The starting design is an antibody Fv, made of heavy and light variable domains, that sits against a largely helical surface of an Hpt domain-containing protein from Neglectibacter. The structures and binding effects described here are all model predictions, so experiments might show something different.

Target sequence: MDLKSCYTAFGGDYEEVLGRLYSEKLVKKFLLKFLEDKSFEAMVQAWKEGNGEEAFRMAHTLKGVCQNLGIARLGASGAKLSDLFRGGTIPPESGAVIAAAEEEYAQTRQAIETYRAETENL

Starting design: VH: EVQLVESGGGLVQPGRSLRLSCAASGFTLSSDDMHWVRQAPGKGLEWVSGIYSLVGMTDYADSVKGRFTISRDNAKNSLYLQMNSLRAEDTALYYCAKEEFFPKPEVSAFEYWGQGTLVTVSS VL: DIQMTQSPSSLSASVGDRVTITCRASQSIGNDLNWFQHKPGKAPKLLIYGASNLQSGVPSRFSGSGSGTDFTLTISSLQPEDFATYYCQQDDVSAPYTFGQGTKLEIK

A model of the two together, with the target as the first chain:
Amino acid sequence: MDLKSCYTAFGGDYEEVLGRLYSEKLVKKFLLKFLEDKSFEAMVQAWKEGNGEEAFRMAHTLKGVCQNLGIARLGASGAKLSDLFRGGTIPPESGAVIAAAEEEYAQTRQAIETYRAETENL
Amino acid sequence: EVQLVESGGGLVQPGRSLRLSCAASGFTLSSDDMHWVRQAPGKGLEWVSGIYSLVGMTDYADSVKGRFTISRDNAKNSLYLQMNSLRAEDTALYYCAKEEFFPKPEVSAFEYWGQGTLVTVSS
Amino acid sequence: DIQMTQSPSSLSASVGDRVTITCRASQSIGNDLNWFQHKPGKAPKLLIYGASNLQSGVPSRFSGSGSGTDFTLTISSLQPEDFATYYCQQDDVSAPYTFGQGTKLEIK
């Protein structure tokens, strides 16, 4: 799996991120660091606890990280969740959006982990 | 001209906290990757922490993870290192450093460094 | 994490000597290796980036070579100002930064 195929697998925009970061090496560097980002898990935990203010902060952070890295599909869900949680609210429809985002997050992590494993074995 | 000036070092007892500052001039700190590197007495250089400003991520050496927090204040163009639960082994000269990207051959290096600020953790 | 091992740990040499310092990575890092010079009371100074590229303002007597796991810094004719401690540093995109333990270059 090359870096462009990794982006295709998680619904990302490889050409956009490459144009902003100016090299495949920098795109790779920061994409691999996404595996250490905790924004998604913190957002889900805050949502489970009914903490709408923290859920908003973490959704907003997730949105920003995804935008910076060209993780377009998950980033769109992060933006939607950020808007839903704005002002510290937890609307009833947020559960369905969270469920979709959980699947997108798992797909994103799986693609990046597969890419990392193949790169580290070379 | 790029300049980095560290401050906030001093003598503290184990278990206490200290916050280091790094004032940047000649560039906009929020656009660059910044790092803390330390040197214990008689030892070599050790990378401590980094903040990757373009992607809003941070990273830490295992020896400080959970105890140290790197942050920045864009209005003050400054980098910080919050050091909690200090131990004797944290005694070192602490440098801030600016990572520079070199497009040929697409590598990075710590091109600019401050003078360092000394932290001593002793009973 | 990637371990960086420098050899020798210290070295005595005279002005005019050719000096070679080596650095070995515990796994391949491509050309993601930098060399620094560090003098007491001063900040570290970047000499070589990307294994072999001379930083602006660094004298041409400094050179770097190698790739993968084995790297070399060479000083072709030592000058009085070259007595310092030298560090290699890996900057592999998949790992935390690590420095070698240093090589102290002393006047003989």
């Amino acid at each position: 799996m090359d870096l462009k195929s990794c982006y295709t697998a998680f619904g990302g925009d490889y050409e956009e991120v490459l144009g902003r970061l100016y090299s495949e090496k920098l795109v790779k560097k920061f994409l691999l660091k996404f595996l250490e980002d905790k924004s998604f898990e913190a957002m889900v935990q805050a949502w489970k606890e009914g903490n709408g203010e923290e859920a908003f902060r973490m959704a907003h952070t997730l949105k920003g990280v995804c935008q910076n890295l060209g993780i377009a599909r998950l980033g769109a869900s992060g933006a939607k969740l950020s808007d839903l949680f704005r002002g510290g609210t937890i609307p009833p429809e947020s559960g369905a959006v969270i469920a979709a985002a959980e699947e997108e997050y798992a797909q994103t992590r799986q693609a990046i982990e597969t890419y990392r494993a193949e790169t580290e074995n070379l | 001209e790029v300049q980095l000036v560290e401050s906030g070092g001093g003598l503290v007892q184990p278990g206490r906290s200290l916050r280091l500052s790094c004032a940047a001039s000649g560039f906009t700190l929020s656009s660059d990757d910044m790092h803390w590197v330390r040197q214990a007495p008689g030892k070599g250089l050790e990378w401590v922490s980094g903040i990757y400003s373009l992607v809003g991520m941070t990273d830490y050496a295992d020896s400080v993870k959970g105890r140290f927090t790197i942050s920045r204040d864009n209005a003050k163009n400054s980098l910080y290192l919050q050091m909690n639960s200090l131990r004797a082994e944290d005694t070192a000269l602490y440098y801030c450093a600016k990572e520079e990207f070199f497009p040929k051959p697409e590598v990075s290096a710590f091109e600019y460094w401050g003078q360092g600020t000394l932290v001593t953790v002793s009973s | 994490d990637i371990q960086m091992t420098q050899s020798p740990s210290s070295l005595s040499a005279s002005v005019g000597d050719r000096v070679t310092i080596t650095c070995r990575a515990s796994q391949s890092i491509g050309n993601d290796l930098n060399w620094f010079q560090h003098k007491p009371g001063k900040a570290p100074k970047l000499l070589i980036y990307g294994a072999s590229n001379l930083q602006s303002g660094v004298p041409s007597r400094f050179s770097g070579s190698g790739s993968g796991t084995d790297f070399t810094l060479t000083i072709s004719s030592l000058q009085p100002e070259d007595f310092a401690t030298y560090y290699c540093q890996q900057d592999d995109v998949s790992a935390p930064y690590t420095f070698g333990q240093g090589t102290k270059l002393e006047i003989k």

Residues are numbered sequentially along each chain, without an antibody numbering scheme. In CDR-H2, heavy Tyr52 lies against target Phe30 and Lys33, heavy Val55 against target Phe30 and Leu69, and heavy Met57 against target Lys33, which also forms a salt bridge with heavy Asp59. In CDR-H3, heavy Glu99 pairs with target Lys29, heavy Phe101 rests on target Ser23 and Leu26, and heavy Glu106 meets target Lys25. Light Asp32 also pairs with Lys25, light Val93 lies along target Lys25, Lys28 and Lys29, and light Tyr97 hydrogen-bonds to Lys29.

Each design is built from and compared with the best one so far, called the reference. Initially, this is the starting design.

With the reference as the baseline, heavy M57Q sharply lowers predicted affinity for the target. Methionine lies against target Lys33, whereas the glutamine design has no reliable bound arrangement. The side chains are similar in length, so the likely difficulty is putting a polar amide where a nonpolar group fits. The substitution is discarded.

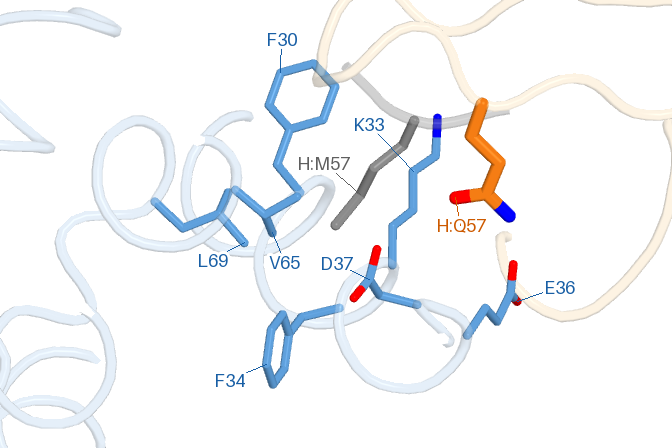
Heavy M57Q near target Phe30, Lys33 and Val65, with the old side chain in gray, the new one in orange and target residues in blue. In every panel, a dashed line is a polar contact in that particular model; the discussion ignores those that don't recur across predictions.

Swapping in heavy Y52V and L54Y is expected to leave the Fv a much weaker binder. In the reference, Tyr52 covers target Phe30 and Lys33, while Leu54 only grazes target Tyr22 and Asn68. The new design cannot be placed with confidence. Trading a broad ring for a small valine may remove important packing, although the added bulk at 54 could also be responsible. Neither substitution is kept.

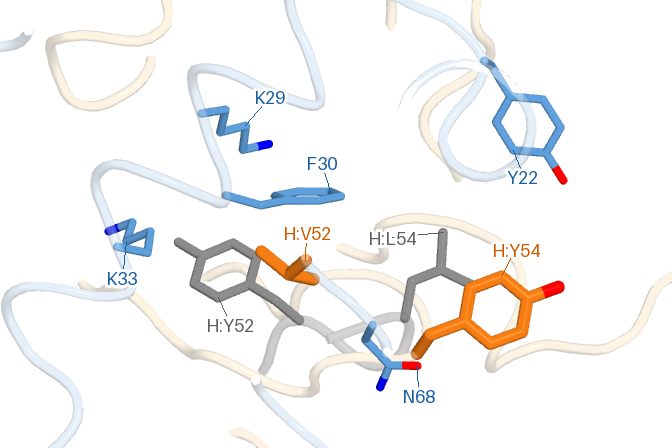
Heavy Y52V and L54Y with target Tyr22, Phe30, Lys33 and Asn68.

Introduced together, heavy D33M and M57D severely impair modelled binding. Heavy Asp33, in CDR-H1, has only a marginal contact with target Phe30, and Met57 supplies packing against target Lys33. Again no dependable complex emerges. An aspartate might seem a natural partner for lysine, but it is short and costly to bury, and target Asp37 is nearby. Its effect cannot be separated from that of D33M, and both are dropped.

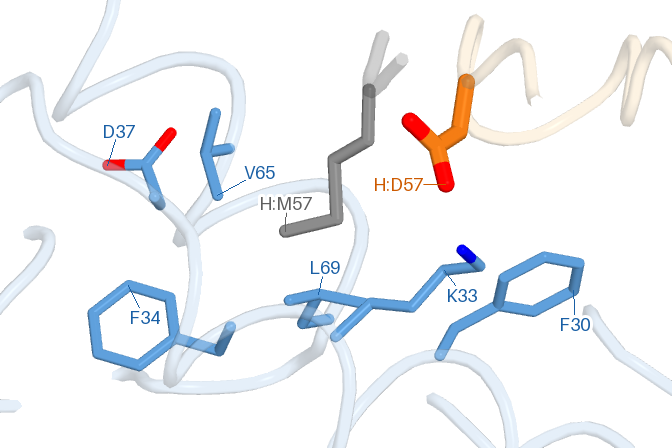
Heavy M57D with target Phe30, Lys33, Asp37 and Val65.

In terms of predicted binding, heavy L54K makes the design far superior to the reference. Leucine skims target Tyr22 and Asn68, and lysine makes similarly light contact with target Leu21 and Asn68. Elsewhere, heavy Met57 gains packing against target Val65. The lysine's own contacts do not explain so large a gain; perhaps a flexible, water-compatible side chain lets CDR-H2 settle more closely. This design becomes the reference.

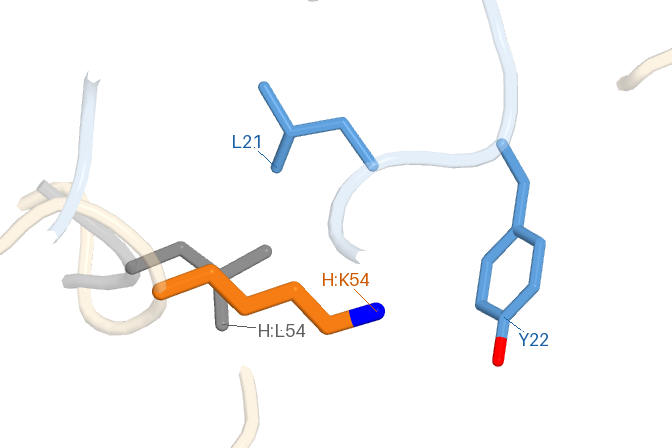
Heavy L54K beside target Leu21 and Tyr22.

The computed effect of heavy E99Y with V107I is strongly unfavorable. Glu99 forms a salt bridge with target Lys29, whereas Val107 hardly reaches target Lys25. The altered Fv has no well-defined position on the target. Replacing the lysine's charged partner with a bulky neutral ring is the more plausible cause, though neither substitution is tested alone. The reference stands.

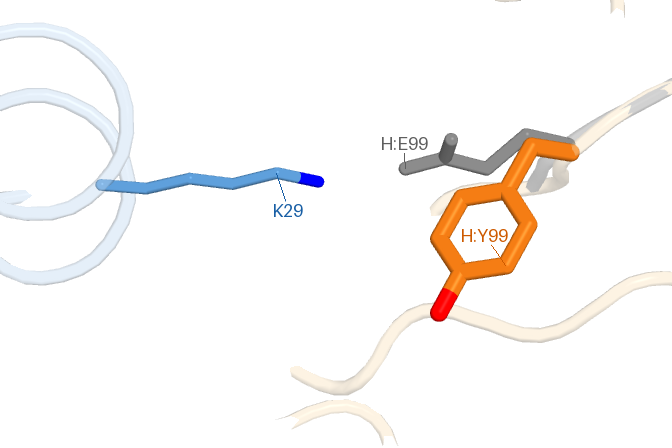
Heavy E99Y, overlaid on the earlier design's pose, with target Lys29.

Consider heavy S108D with light D32S, which is predicted to worsen binding greatly. Ser108 brushes target Lys29, but aspartate there finds no lasting partner. In CDR-L1, the salt bridge from Asp32 to target Lys25 gives way to a serine hydrogen bond, and light Asp91 pairs with that lysine instead. Heavy Glu99 also loses its bridge to Lys29, and heavy Phe101 loses target Ser23. Adding an acid near a lysine evidently does not ensure pairing, and may disturb existing pairs. Both substitutions are set aside.

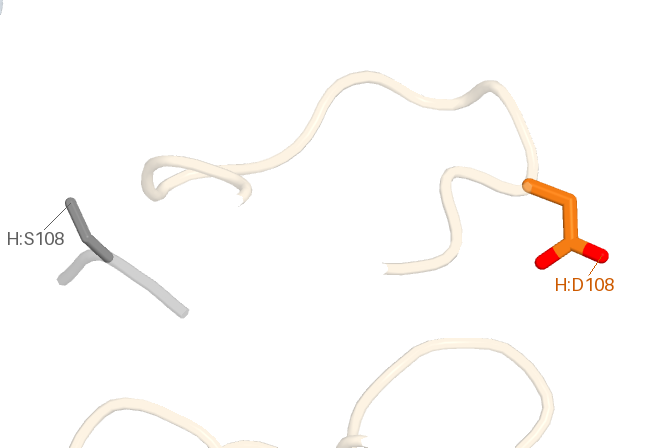
Heavy S108D, with the old binder overlaid on the new pose and no target residue close enough to be drawn.

Against the same baseline, heavy F101I with light D32H lowers computed affinity substantially. Isoleucine keeps phenylalanine's contact with target Leu26 but not with Ser23, and histidine merely lies against target Lys25 where aspartate forms a salt bridge. The surroundings shift too: heavy Tyr52 moves from target Lys33 to Lys29, heavy Glu106 trades its backbone hydrogen bond with Lys25 for a bond to the target Glu24 backbone, and light Asp91 gains a backbone hydrogen bond with Lys25. These new contacts apparently cannot replace the lost ring and charge, and the pair is not retained.

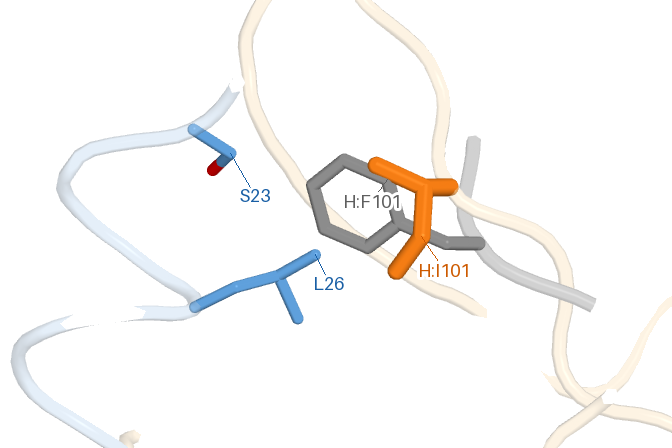
Heavy F101I with target Ser23 and Leu26.

Swapping in heavy D33Q and D59Y yields a far weaker binder in the model. Asp33 is only in glancing contact with target Phe30, but Asp59 forms a salt bridge with target Lys33, despite lying near the like charge of target Glu36. The resulting complex is too uncertain for its contacts to be read. Removing two acids facing a lysine-rich surface probably outweighs any relief of repulsion. The reference is unchanged.

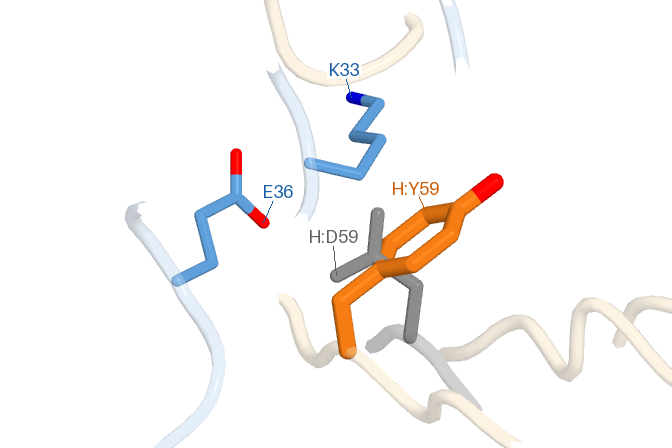
Heavy D59Y with target Lys33 and Glu36.

Placed in CDR-L3 of the reference, light V93R and Y97F greatly impair predicted binding. Valine lies along the target's Lys25, Lys28 and Lys29, whereas arginine only skirts Lys25 and Lys29. Phenylalanine lacks the hydroxyl for Tyr97's hydrogen bond to Lys29 and has no steady contact. Lysine stems offer nonpolar surface, but their charged tips would be expected to repel arginine. Neither substitution is carried forward.

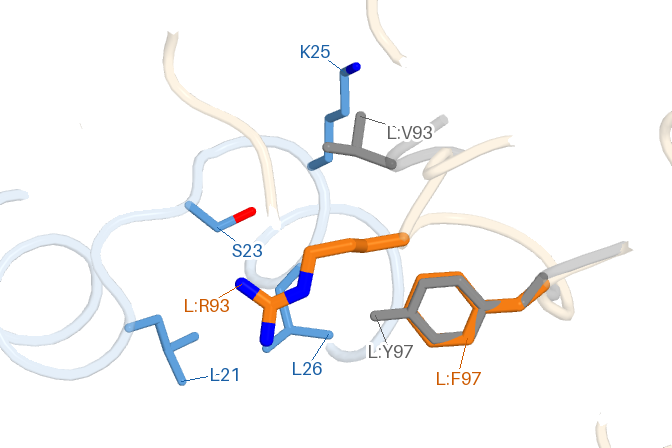
Light V93R and Y97F, with the old binder overlaid on the new pose, near target Leu21, Ser23, Lys25 and Leu26.

Heavy V55T presumably makes the design a much poorer binder than the reference. Threonine preserves valine's packing against target Phe30 and Leu69 and its backbone hydrogen bond with target Asn68, and heavy Lys54 even gains contact with target Tyr22. The contacts alone therefore do not account for the loss. Threonine has nearly valine's shape with a hydroxyl in place of a methyl, which suggests a penalty for burying a polar group against a hydrophobic patch. Valine stays.

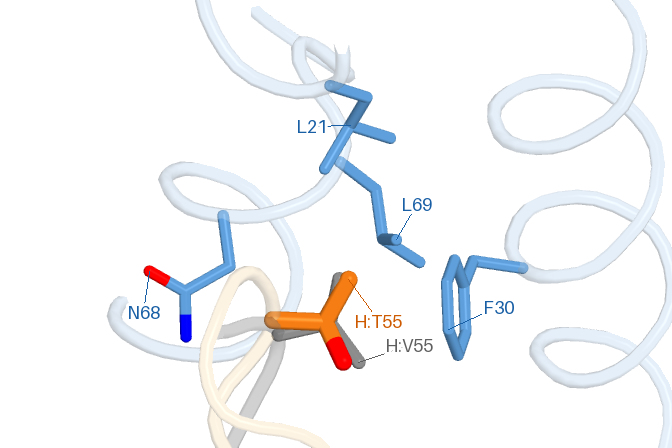
Heavy V55T among target Leu21, Phe30, Asn68 and Leu69.

For heavy P105I with light V93I, the predicted effect on binding is favorable. Neither proline nor isoleucine at 105 touches the target consistently, and light Ile93 meets the same target residues as valine: Lys25, Lys28 and Lys29. The extra carbon may cover the lysine stems more fully, or removing proline may relax CDR-H3, but this comparison cannot tell which. Both substitutions enter the reference.

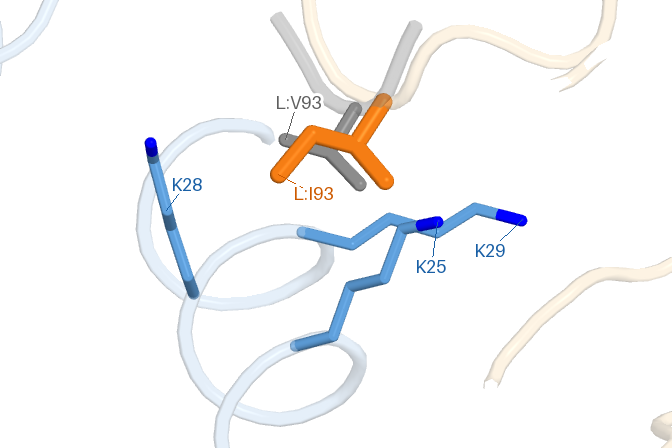
Light V93I against target Lys25, Lys28 and Lys29.

Next come heavy Y52R and F101W, which together worsen modelled binding considerably. Arginine retains tyrosine's contact with target Phe30, but replaces packing on target Lys33 with a close approach of like charges. Tryptophan keeps target Leu26 and loses Ser23, so a larger ring does not reproduce phenylalanine's fit here. A new salt bridge between light Asp91 and target Lys29 seems insufficient compensation, and the pair is discarded.

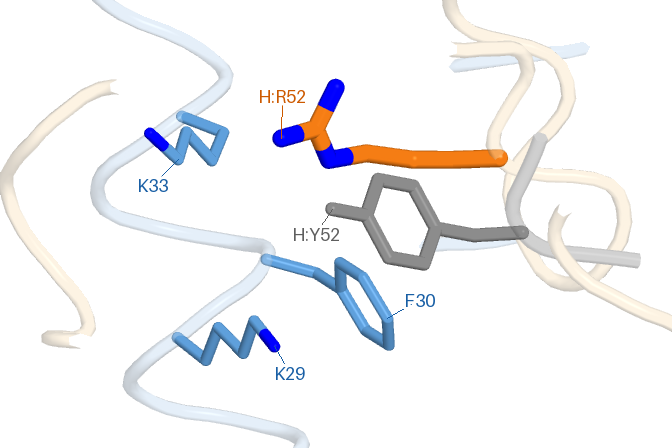
Heavy Y52R with target Lys29, Phe30 and Lys33.

Relative to the reference, heavy V55T with light I93V lowers predicted affinity. In this background Val55 also reaches target Leu21, a contact that threonine loses while keeping those with Phe30, Leu69 and Asn68. Returning light position 93 to valine leaves its lysine partners unchanged. The result agrees with the earlier test of threonine, so it does not establish how much Ile93 contributes. Val55 and Ile93 both remain.

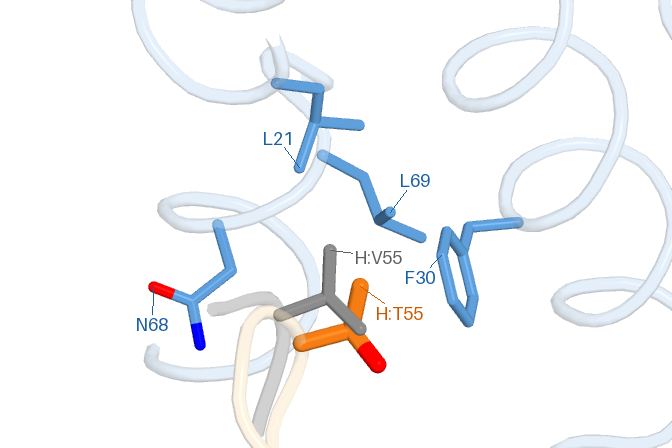
Heavy V55T with target Leu21, Phe30, Asn68 and Leu69.

Swapping in heavy F101L alone is predicted to leave a much weaker binder. Leucine still touches target Leu26 but no longer Ser23, and heavy Glu106 loses the hydrogen bond it makes to Ser23 in the reference. Isoleucine, tryptophan and leucine all forfeit the Ser23 contact, which suggests that the site needs phenylalanine's particular size and flat shape beyond simple hydrophobicity. Phe101 is retained.

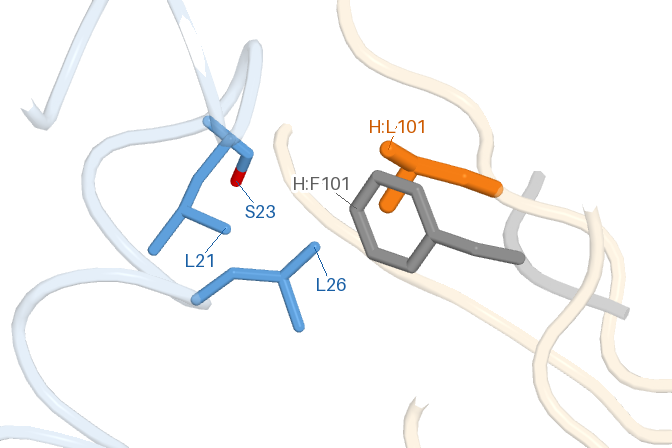
Heavy F101L near target Leu21, Ser23 and Leu26.

Introduced into the reference, heavy P103L and light Y97Q boost computed binding. Pro103 has no persistent contact, whereas leucine reaches target Tyr22, a loop residue whose ring suits a nonpolar partner. Glutamine gives up Tyr97's hydrogen bond to target Lys29 and forms no stable replacement. The new packing is the likelier source of the gain, although it is not isolated. The hydrogen bond appears dispensable here, hinting that arginine was the main liability in the V93R and Y97F design. This design becomes the reference.

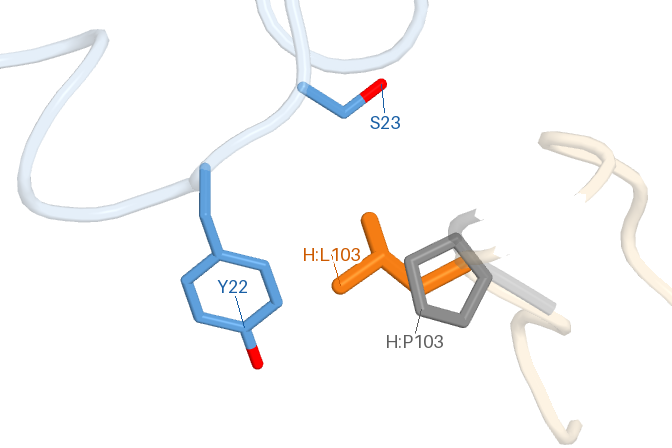
Heavy P103L with target Tyr22 and Ser23.

In predicted binding, heavy M57V makes the design inferior to the reference. Methionine spans target Lys33 and Val65, while the shorter valine reaches only Val65. A new salt bridge between heavy Lys65 and target Glu36 does not appear to make up the difference. Taken with the glutamine and aspartate designs, this suggests that position 57 needs both length and nonpolar character. Methionine stays.

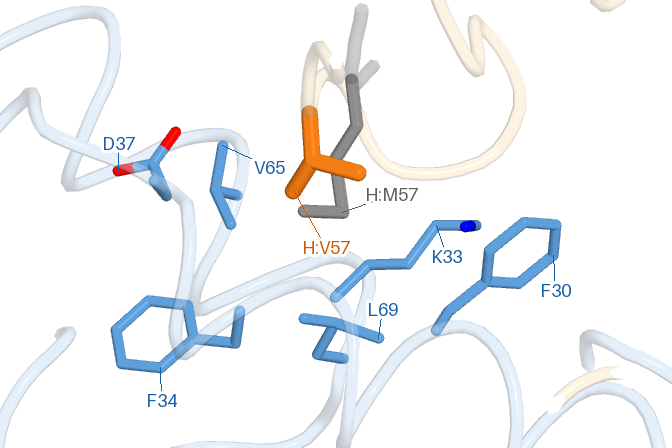
Heavy M57V with target Phe30, Lys33, Val65 and Leu69.

The modelled effect of heavy E106D with S108T is unfavorable. Aspartate keeps glutamate's hydrogen bond to target Ser23, along with its packing and backbone hydrogen bond with target Lys25. Threonine loses serine's light touch on target Lys29. Beyond these sites, heavy Glu99 loses its bridge to Lys29 and heavy Leu103 leaves target Tyr22, suggesting a shift in CDR-H3. The same bridge disappears in the S108D design, so Ser108 may help preserve it. Neither substitution is adopted.

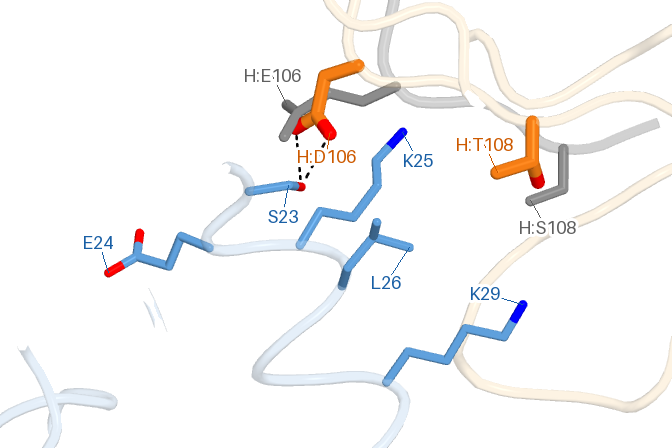
Heavy E106D and S108T with target Ser23, Lys25, Leu26 and Lys29.

The best design overall carries heavy L54K, P103L and P105I with light V93I and Y97Q. Its interface is modelled with confidence, and it is predicted to bind far better than the starting design.

Final design: VH: EVQLVESGGGLVQPGRSLRLSCAASGFTLSSDDMHWVRQAPGKGLEWVSGIYSKVGMTDYADSVKGRFTISRDNAKNSLYLQMNSLRAEDTALYYCAKEEFFLKIEVSAFEYWGQGTLVTVSS VL: DIQMTQSPSSLSASVGDRVTITCRASQSIGNDLNWFQHKPGKAPKLLIYGASNLQSGVPSRFSGSGSGTDFTLTISSLQPEDFATYYCQQDDISAPQTFGQGTKLEIK

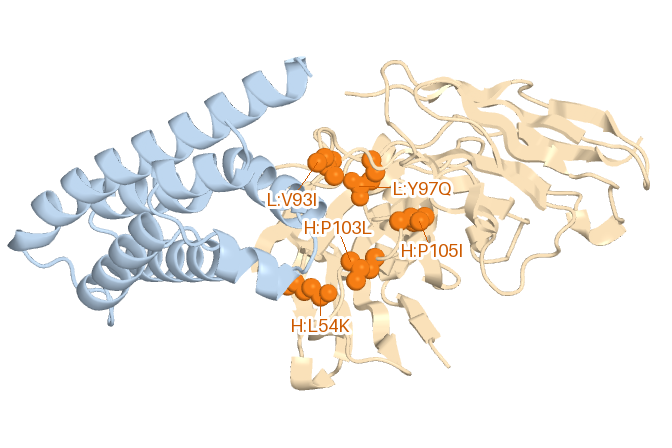
The whole final complex, with the target in pale blue, the binder in pale orange and side chains that differ from the start as orange spheres.

The predictions favor a binder that meets this target's lysines with both well-placed acids and neutral packing. Light Asp32, heavy Glu99 and heavy Asp59 pair with target Lys25, Lys29 and Lys33, respectively, while light Ile93, heavy Tyr52 and heavy Met57 lie along the lysine side chains. The hydrophobic surface formed by target Leu21, Phe30, Val65 and Leu69 favors an aromatic ring at heavy 52, a compact nonpolar residue at 55 and a long one at 57, with lysine preferred over leucine at the edge position 54. Around target Tyr22, Ser23 and Leu26, the favored arrangement is phenylalanine at heavy 101, leucine at 103 and glutamate at 106, with a small serine at 108.

The models argue against polar groups at heavy 55 or 57, arginine facing the lysines at heavy 52 or light 93, removal of the paired acids, and reshaping of Phe101, although several of these lessons rest on paired substitutions. The predicted gains come from designs that alter loosely engaged positions or slightly enlarge a nonpolar contact while preserving the central packing and salt bridges.